The target is a DUF4232 domain-containing protein from Rhodanobacter.

Target sequence: MALRNRFTRSFPTVLAASLPLLAISACSPRSHDTATTPVAVSASAQAGPCSATQLALGLDGGDGRFNGMSHSGTMLVLRNHGKAPCTMPARPLPQFTDSGRQPLDIVMQTTVGMHPGPVLLPVVVPPGATVTSDMRWVSGNVYDHGHCESPAFITLMIGKEAVSSAFSGHLCGAGGKPSSYSMTPFRAATTHP

Starting nanobody, numbered sequentially along the chain: QVQLQESGGGLVQAGGSLRLSCTASGRTSSLYTMGWFRQAPGKEREFVATVSLRFGWTDYADSVKGRFTISRDNAKNTVYLQMNSLKPEDTAVYYCAASHRYNLGSTSEVDYWGQGTQVTVSS

Modelled complex:
Amino acid sequence: MALRNRFTRSFPTVLAASLPLLAISACSPRSHDTATTPVAVSASAQAGPCSATQLALGLDGGDGRFNGMSHSGTMLVLRNHGKAPCTMPARPLPQFTDSGRQPLDIVMQTTVGMHPGPVLLPVVVPPGATVTSDMRWVSGNVYDHGHCESPAFITLMIGKEAVSSAFSGHLCGAGGKPSSYSMTPFRAATTHP
Amino acid sequence: QVQLQESGGGLVQAGGSLRLSCTASGRTSSLYTMGWFRQAPGKEREFVATVSLRFGWTDYADSVKGRFTISRDNAKNTVYLQMNSLKPEDTAVYYCAASHRYNLGSTSEVDYWGQGTQVTVSS
């Protein structure tokens, strides 16, 4: 009968060799910052989480470019108006409220049957830069016994922080189900679509 | 087809002020950002200031922050550059710029240029 004990750990007593790792570091030579322009590198290395006071949220309907027969859309535009770069999650987390700030039951559409996709990396937002997400929804009452919601505000969660904007849209859903929308992950802005 | 027309340039003493205007005409509904660039003799054209036409967001080159203010009047399709505490180093041709993009901080992002207006700051 074989005993399955994988247990015997010796504890070598580490002699604390005196560590005058005060080698001091010759760090000096490196610190002889020779008028290098470390700013760009340091800015990248210092990108902490975005704060709500750094970000502005705008909604751009593209002058109706995103509208179809029974569908509507907008682009969510975030700008870092602070002086430091920051990072934010690429995945949008919006919440909708009515004019009285009461939550509305509006849900993001999910994709069914997906294998795990690649991990979304955080987005770095340099000072003055913008990032965007496309939002789409059904805006016509095309459902049997359907219903629609008309939010007054959208609030976007950025980690533990929130930014808000007025919202104008008419989001519809089938009877017995919440109104719904879709969004793309945030990415650096180029031209509008 | 967008046309940009600048006005308000001229000669001013150091420490003085000028206000530039730029009016957009044509198919202006597709513009998202307008701004100002400048070019001193023998130098490359450089960014000065920008304003979002949709959101009113502004940005400035470090060399003009606190002295220059960009603003817009969407009803008139016009942007303004208020230039205060002018220095001889601000002497340049100032160009209105417009873009279909949300950002307008380099010449590669500009879709339309104005003809330019001369600003000369005497010592």

All structures and effects on binding described here are predictions from scoring modelled interfaces, not measurements.

The first trial changes binder arginine 54 to asparagine. This CDR2 arginine forms salt bridges with the target's Asp60 and Asp63. Predicted affinity decreases, and the starting design remains the incumbent. The variant has no reliable placement, but a short, neutral amide presumably cannot replace a long, positive side chain beside these carboxylates.

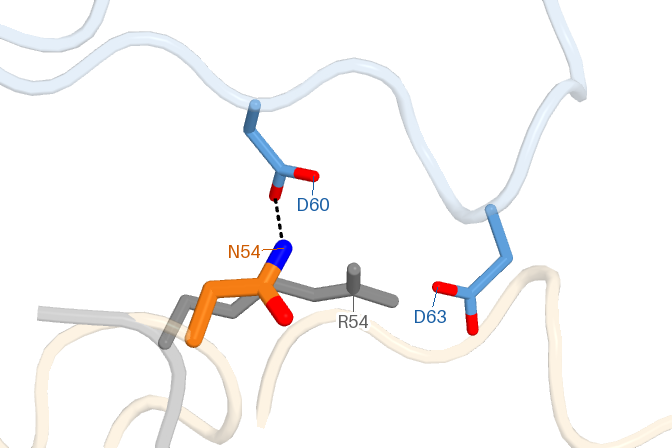
Arginine 54 to asparagine beside target Asp60 and Asp63, with the old side chain gray, the new one orange and target residues blue. Each close-up shows one of several predicted models, with close polar atoms joined by dashes; some don't hold up in repeat predictions, and the text doesn't count them.

Trial 2 combines tyrosine 32 to isoleucine, phenylalanine 55 to tyrosine and asparagine 103 to tyrosine. In CDR1, Tyr32 hydrogen-bonds to target Asp60 and rests against His192. In CDR2, Phe55 covers target Gly58, Leu59 and Val77, while Asn103 in CDR3 hydrogen-bonds to target Thr130. The variant ranks far lower and is dropped. Its binding mode is unresolved, and the loss cannot be assigned to any one mutation.

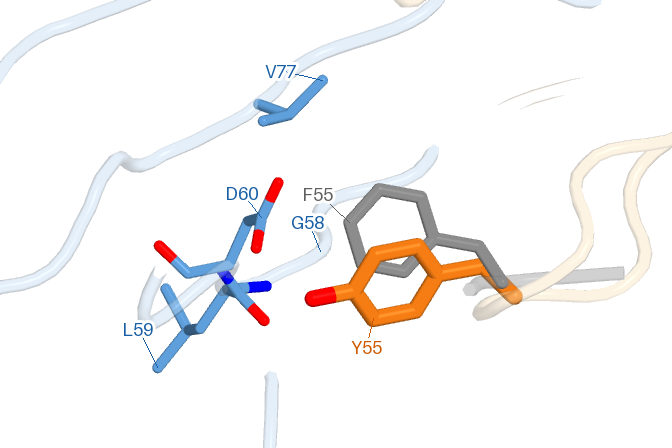
Phenylalanine 55 to tyrosine, overlaid on the earlier pose, with target Gly58, Leu59, Asp60 and Val77.

Trial 3 takes serine 29 to alanine, phenylalanine 55 to histidine and tyrosine 102 to phenylalanine. Ser29 has no persistent contact, and Phe55 lies on the target strands around Gly58 and Val77. Tyr102, in CDR3, hydrogen-bonds to target Asp60 and leans on Met75, Val77, Thr130 and His192. The modelled interaction gets much weaker, so the incumbent stays. No dependable complex emerges. Added polarity at 55 and the missing hydroxyl at 102 are both plausible causes.

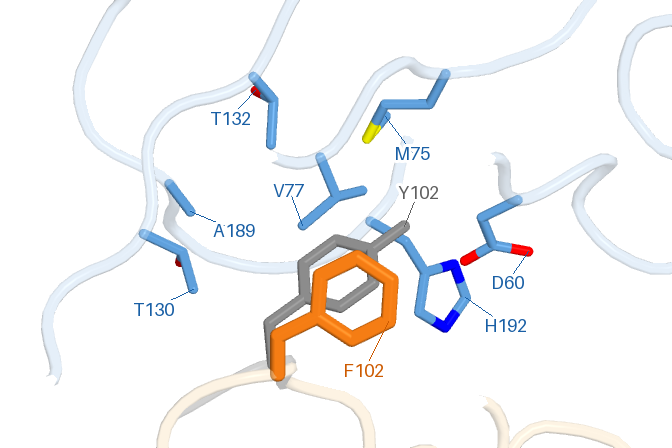
Tyrosine 102 to phenylalanine, overlaid on the earlier pose, with target Asp60, Met75, Val77, Thr130 and His192.

Trial 4 tests phenylalanine 55 to tyrosine alone, adding a hydroxyl to the ring that covers target Gly58, Leu59 and Val77. Predicted affinity decreases sharply, and Phe55 stays. The model cannot settle on a pose, but this largely nonpolar patch probably has no room or partner for the hydroxyl. This mutation could by itself account for the result of trial 2.

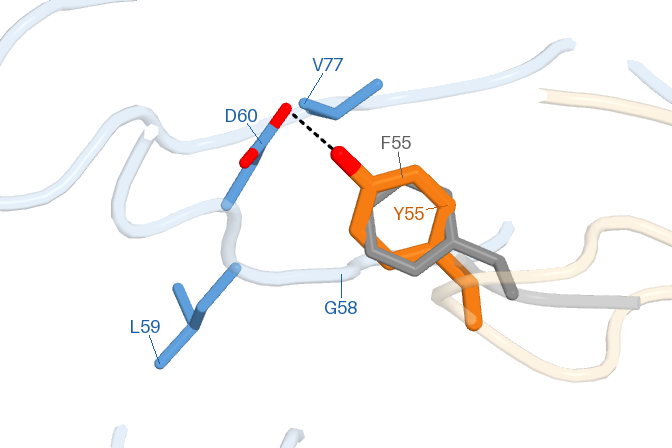
Phenylalanine 55 to tyrosine near target Gly58, Leu59, Asp60 and Val77.

Trial 5 changes arginine 101 to tyrosine, at a CDR3 position that only grazes target Thr191. Predicted affinity is essentially unchanged, and the incumbent is retained. The new ring lies against target Arg6 and Thr191, but these contacts appear to add little, suggesting a peripheral position.

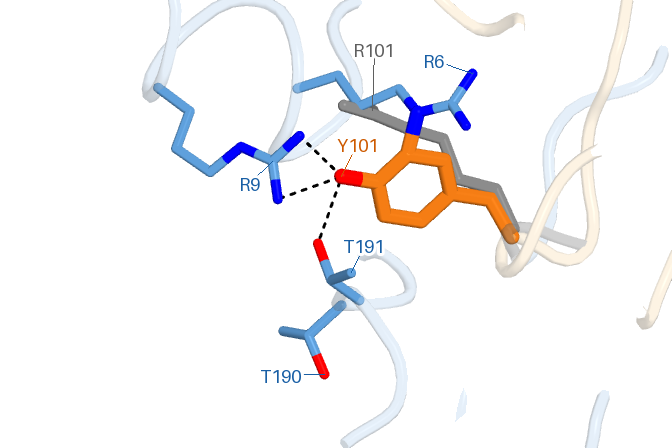
Arginine 101 to tyrosine, with the old binder overlaid on the new pose, near target Arg6, Arg9, Thr190 and Thr191.

In trial 6, asparagine 103 to glutamine lengthens the side chain that hydrogen-bonds to target Thr130. The modelled interaction gets stronger, and this variant becomes the incumbent. Gln103 sits against target Ala129 and hydrogen-bonds to the backbone of Thr130. The extra methylene likely lets the amide reach the strand's main chain while adding a little packing.

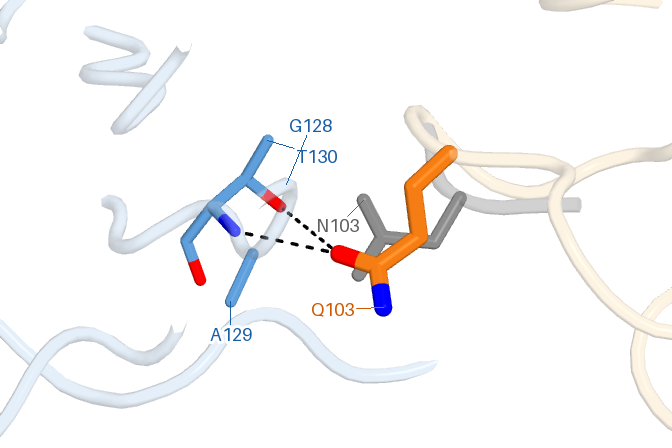
Asparagine 103 to glutamine beside target Gly128, Ala129 and Thr130.

Trial 7 changes tryptophan 57 to glutamine. This CDR2 indole spreads across target Ala56, Leu57, Gly58, Val77 and Arg79. The mutation is expected to reduce affinity greatly and is discarded. There is no trustworthy pose to inspect, but a narrow, polar side chain probably cannot cover the flat surface that the small Ala56 and Gly58 leave open.

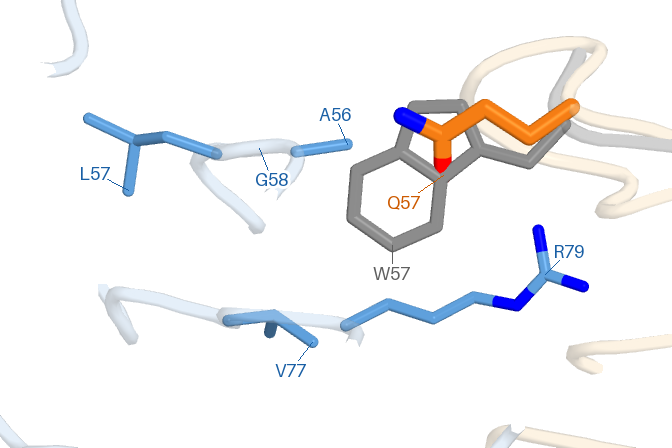
Tryptophan 57 to glutamine, overlaid on the earlier pose, with target Ala56, Leu57, Gly58, Val77 and Arg79.

Trial 8 brings together phenylalanine 55 to isoleucine, histidine 100 to asparagine and glutamine 103 to glutamate. In the incumbent, Phe55 contacts target Gly58, Leu59, Asp60 and Val77, His100 makes a backbone-to-backbone hydrogen bond with target His192, and Gln103 engages target Ala129 and the Thr130 backbone. Predicted affinity increases, and all three mutations are carried forward.

Ile55 keeps the contacts with Gly58 and Val77, Asn100 has no lasting partner, and Glu103 hydrogen-bonds to both the backbone and side chain of Thr130. Elsewhere, binder Lys65 is no longer near the like-charged target Lys83, and binder Tyr102 loses contact with target Met75. Better hydrogen bonding or less repulsion could explain the gain, though no mutation is isolated. Position 55 evidently does not need an aromatic ring.

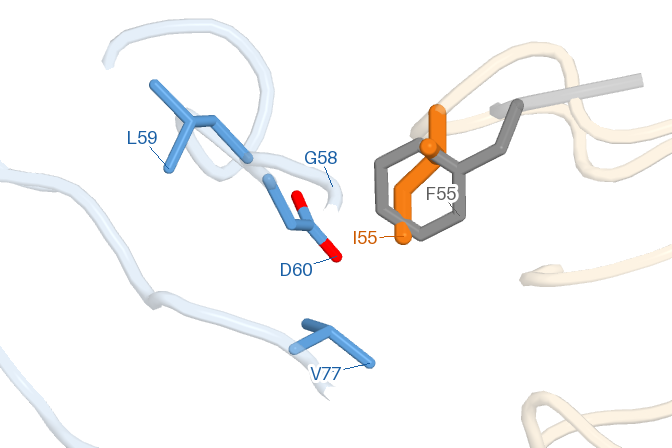
Phenylalanine 55 to isoleucine with target Gly58, Leu59, Asp60 and Val77.

Trial 9 alters CDR2 with arginine 54 to asparagine, tryptophan 57 to glutamine and aspartate 59 to glutamine. Here Arg54 pairs with target Asp60, Trp57 covers the surface around target Gly58, and Asp59 forms a salt bridge with target Arg79. The design ranks far below the incumbent and is set aside. It has no well-defined pose. Since the first two mutations were each unfavorable alone, this says little about Asp59.

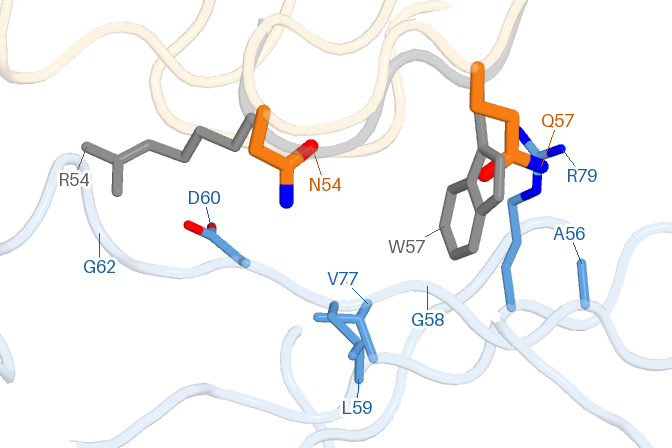
Arginine 54 to asparagine and tryptophan 57 to glutamine, overlaid on the earlier pose, with target residues including Gly58, Asp60, Val77 and Arg79.

Trial 10 changes tyrosine 32 to lysine. By now the tyrosine makes only marginal contact with target Asp60. The mutation is expected to enhance affinity, and the variant takes over as incumbent. Lys32 also only brushes Asp60, so its own contacts do not explain the gain. However, binder Arg54 now lies against target Gly62 and Asp63, and binder Ile55 against Asp60. Removing the ring may let CDR2 settle closer, and a positive charge may suit this acidic neighborhood.

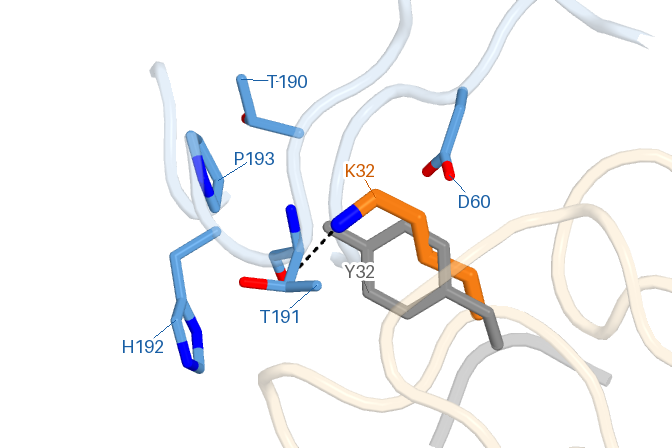
Tyrosine 32 to lysine near target Asp60 and the segment from Thr190 to Pro193.

Trial 11, glutamate 103 to arginine, reverses the charge of a residue that rests on target Ala129 and Thr130 and hydrogen-bonds to the threonine's backbone and side chain. The modelled interaction gets weaker, so Glu103 stays. Arg103 instead hydrogen-bonds to the backbone of target Pro127 and contacts Gly128. It seems too long for the Thr130 site, and its guanidinium cannot accept hydrogen bonds as an amide or carboxylate can.

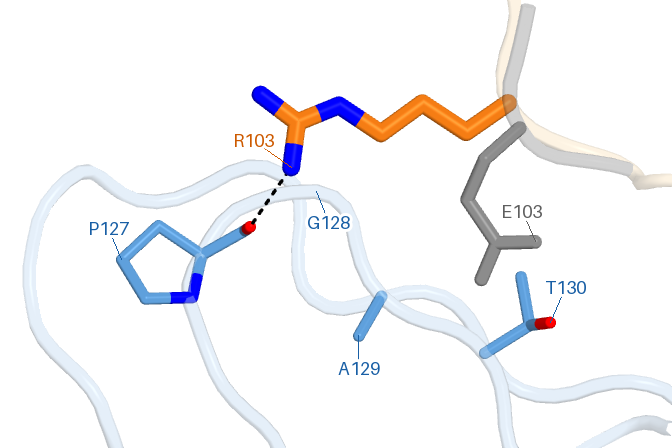
Glutamate 103 to arginine beside target Pro127, Gly128, Ala129 and Thr130.

Trial 12 changes tyrosine 102 to leucine. The tyrosine hydrogen-bonds to target Asp60 and nestles against it and Met75, Val77 and Thr130. Predicted affinity decreases steeply, leaving the incumbent in place. Leu102 retains Val77 and Thr130 but reaches neither Asp60 nor Met75. Hydrophobicity alone appears insufficient at a site where tyrosine supplies both a broad ring and a hydroxyl.

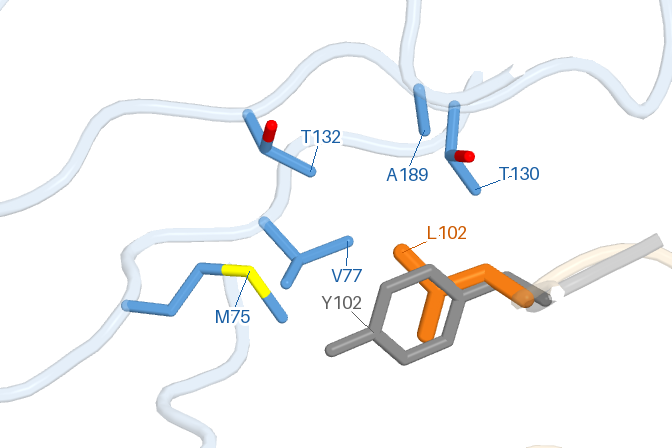
Tyrosine 102 to leucine, with the old binder overlaid on the new pose, near target Met75, Val77, Thr130, Thr132 and Ala189.

Trial 13 combines serine 30 to glycine, asparagine 100 to leucine and tyrosine 102 to arginine. Ser30 and Asn100 lightly touch target Arg65 and His192 respectively, while Tyr102 spans target Asp60, Met75, Val77 and Thr130. The variant ranks much lower and is not kept. Its placement is uncertain. Given trial 12, losing Tyr102 is the likeliest cause, although the other mutations may contribute.

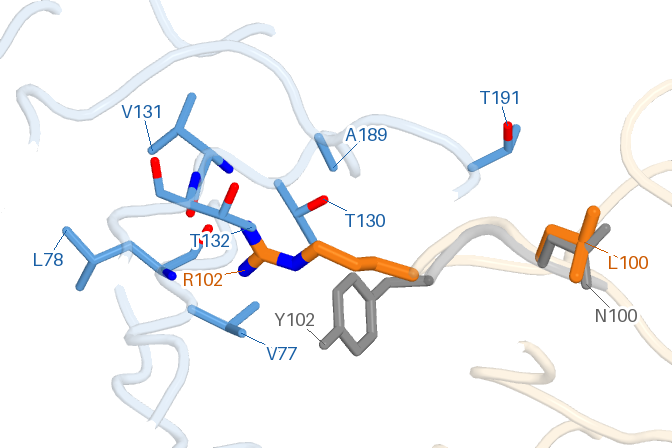
Tyrosine 102 to arginine and asparagine 100 to leucine, overlaid on the earlier pose, with target residues including Val77, Thr130, Thr132 and Thr191.

Trial 14 makes arginine 54 to lysine, isoleucine 55 to phenylalanine and glutamate 103 to asparagine. Arg54 forms salt bridges with target Asp60 and Asp63 and contacts Gly62, despite the nearby positive Arg65. Ile55 touches target Gly58, Asp60 and Val77, and Glu103 holds target Ala129 and Thr130. Together the mutations are expected to reduce affinity substantially, and the incumbent stands.

Lys54 still touches Asp60 but forms no salt bridge, Phe55 trades Asp60 for Leu59, and Asn103 keeps the glutamate's contacts. Binder Lys32 now pairs with Asp60, and the backbone of binder Thr58 hydrogen-bonds to target Arg79. Meanwhile, binder Asp59 loses its salt bridge to Arg79, and Tyr102 loses target Met75. The lost salt bridges may matter most, hinting that lysine cannot stand in for Arg54, but the three mutations are not separated.

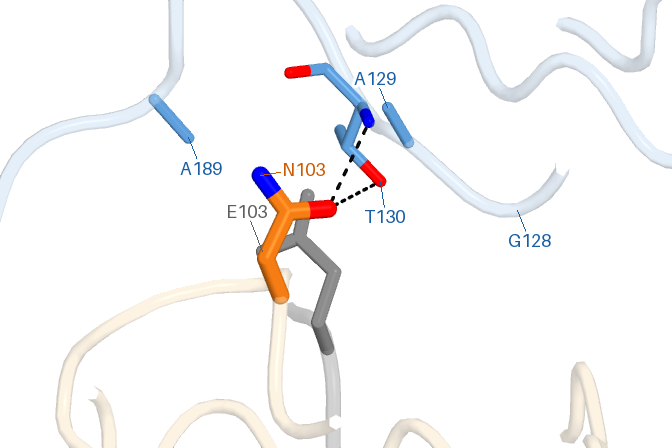
Glutamate 103 to asparagine with target Gly128, Ala129, Thr130 and Ala189.

Trial 15 changes asparagine 100 to proline, where the asparagine just skims target His192. The variant ranks about level with the incumbent, which is kept. Pro100 makes only glancing contact with target His192 and Pro193, so this side chain probably contributes little.

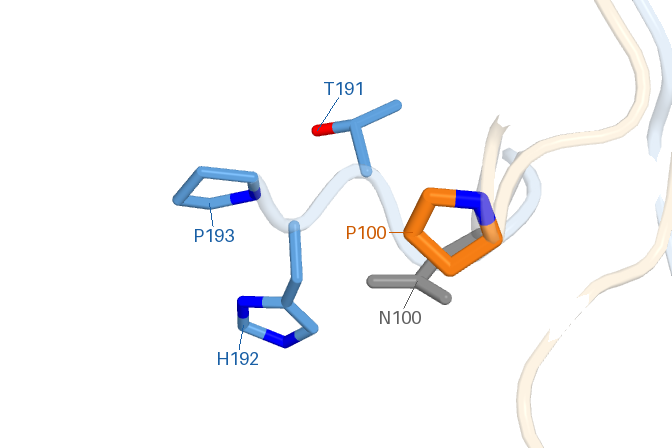
Asparagine 100 to proline near target Thr191, His192 and Pro193.

The best design overall comes from trial 10 and ranks far higher than the start, with a confidently predicted interface. It carries tyrosine 32 to lysine, phenylalanine 55 to isoleucine, histidine 100 to asparagine and asparagine 103 to glutamate.

Final sequence: QVQLQESGGGLVQAGGSLRLSCTASGRTSSLKTMGWFRQAPGKEREFVATVSLRIGWTDYADSVKGRFTISRDNAKNTVYLQMNSLKPEDTAVYYCAASNRYELGSTSEVDYWGQGTQVTVSS

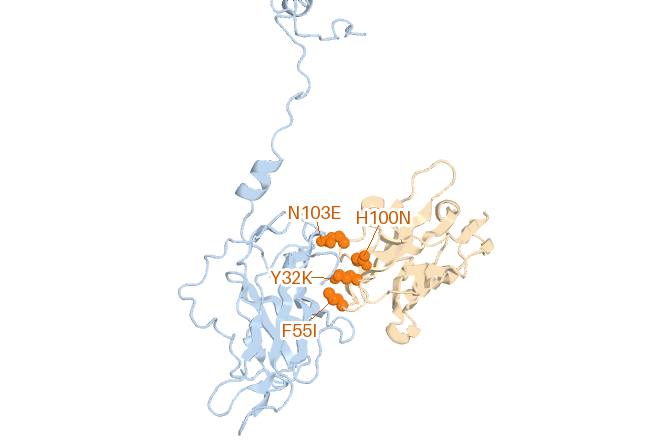
The final complex, with the target pale blue, the binder pale orange and the side chains that differ from the start as orange spheres.

Against this target, the predictions favor a binder that covers the strand surface around Gly58 and Val77 and engages the polar groups at its rim. Binder positions 54, 55, 57, 102 and 103 carry the interface. Arginine suits 54, opposite target Asp60 and Asp63. Position 55 wants a nonpolar side chain such as isoleucine, and 57 the broad face of tryptophan. Tyrosine at 102 combines packing on target Met75 and Val77 with a hydrogen bond to Asp60, while 103 favors a medium-length hydrogen-bond acceptor, glutamate or glutamine, facing target Thr130. Lysine is preferred to tyrosine at 32, and binder Asp59 complements target Arg79, though its contribution was never isolated. Positions 100 and 101 appear more tolerant. The predictions argue against losing the arginine at 54, adding a ring hydroxyl at 55, replacing the aromatic residues at 57 or 102, and placing arginine at 103.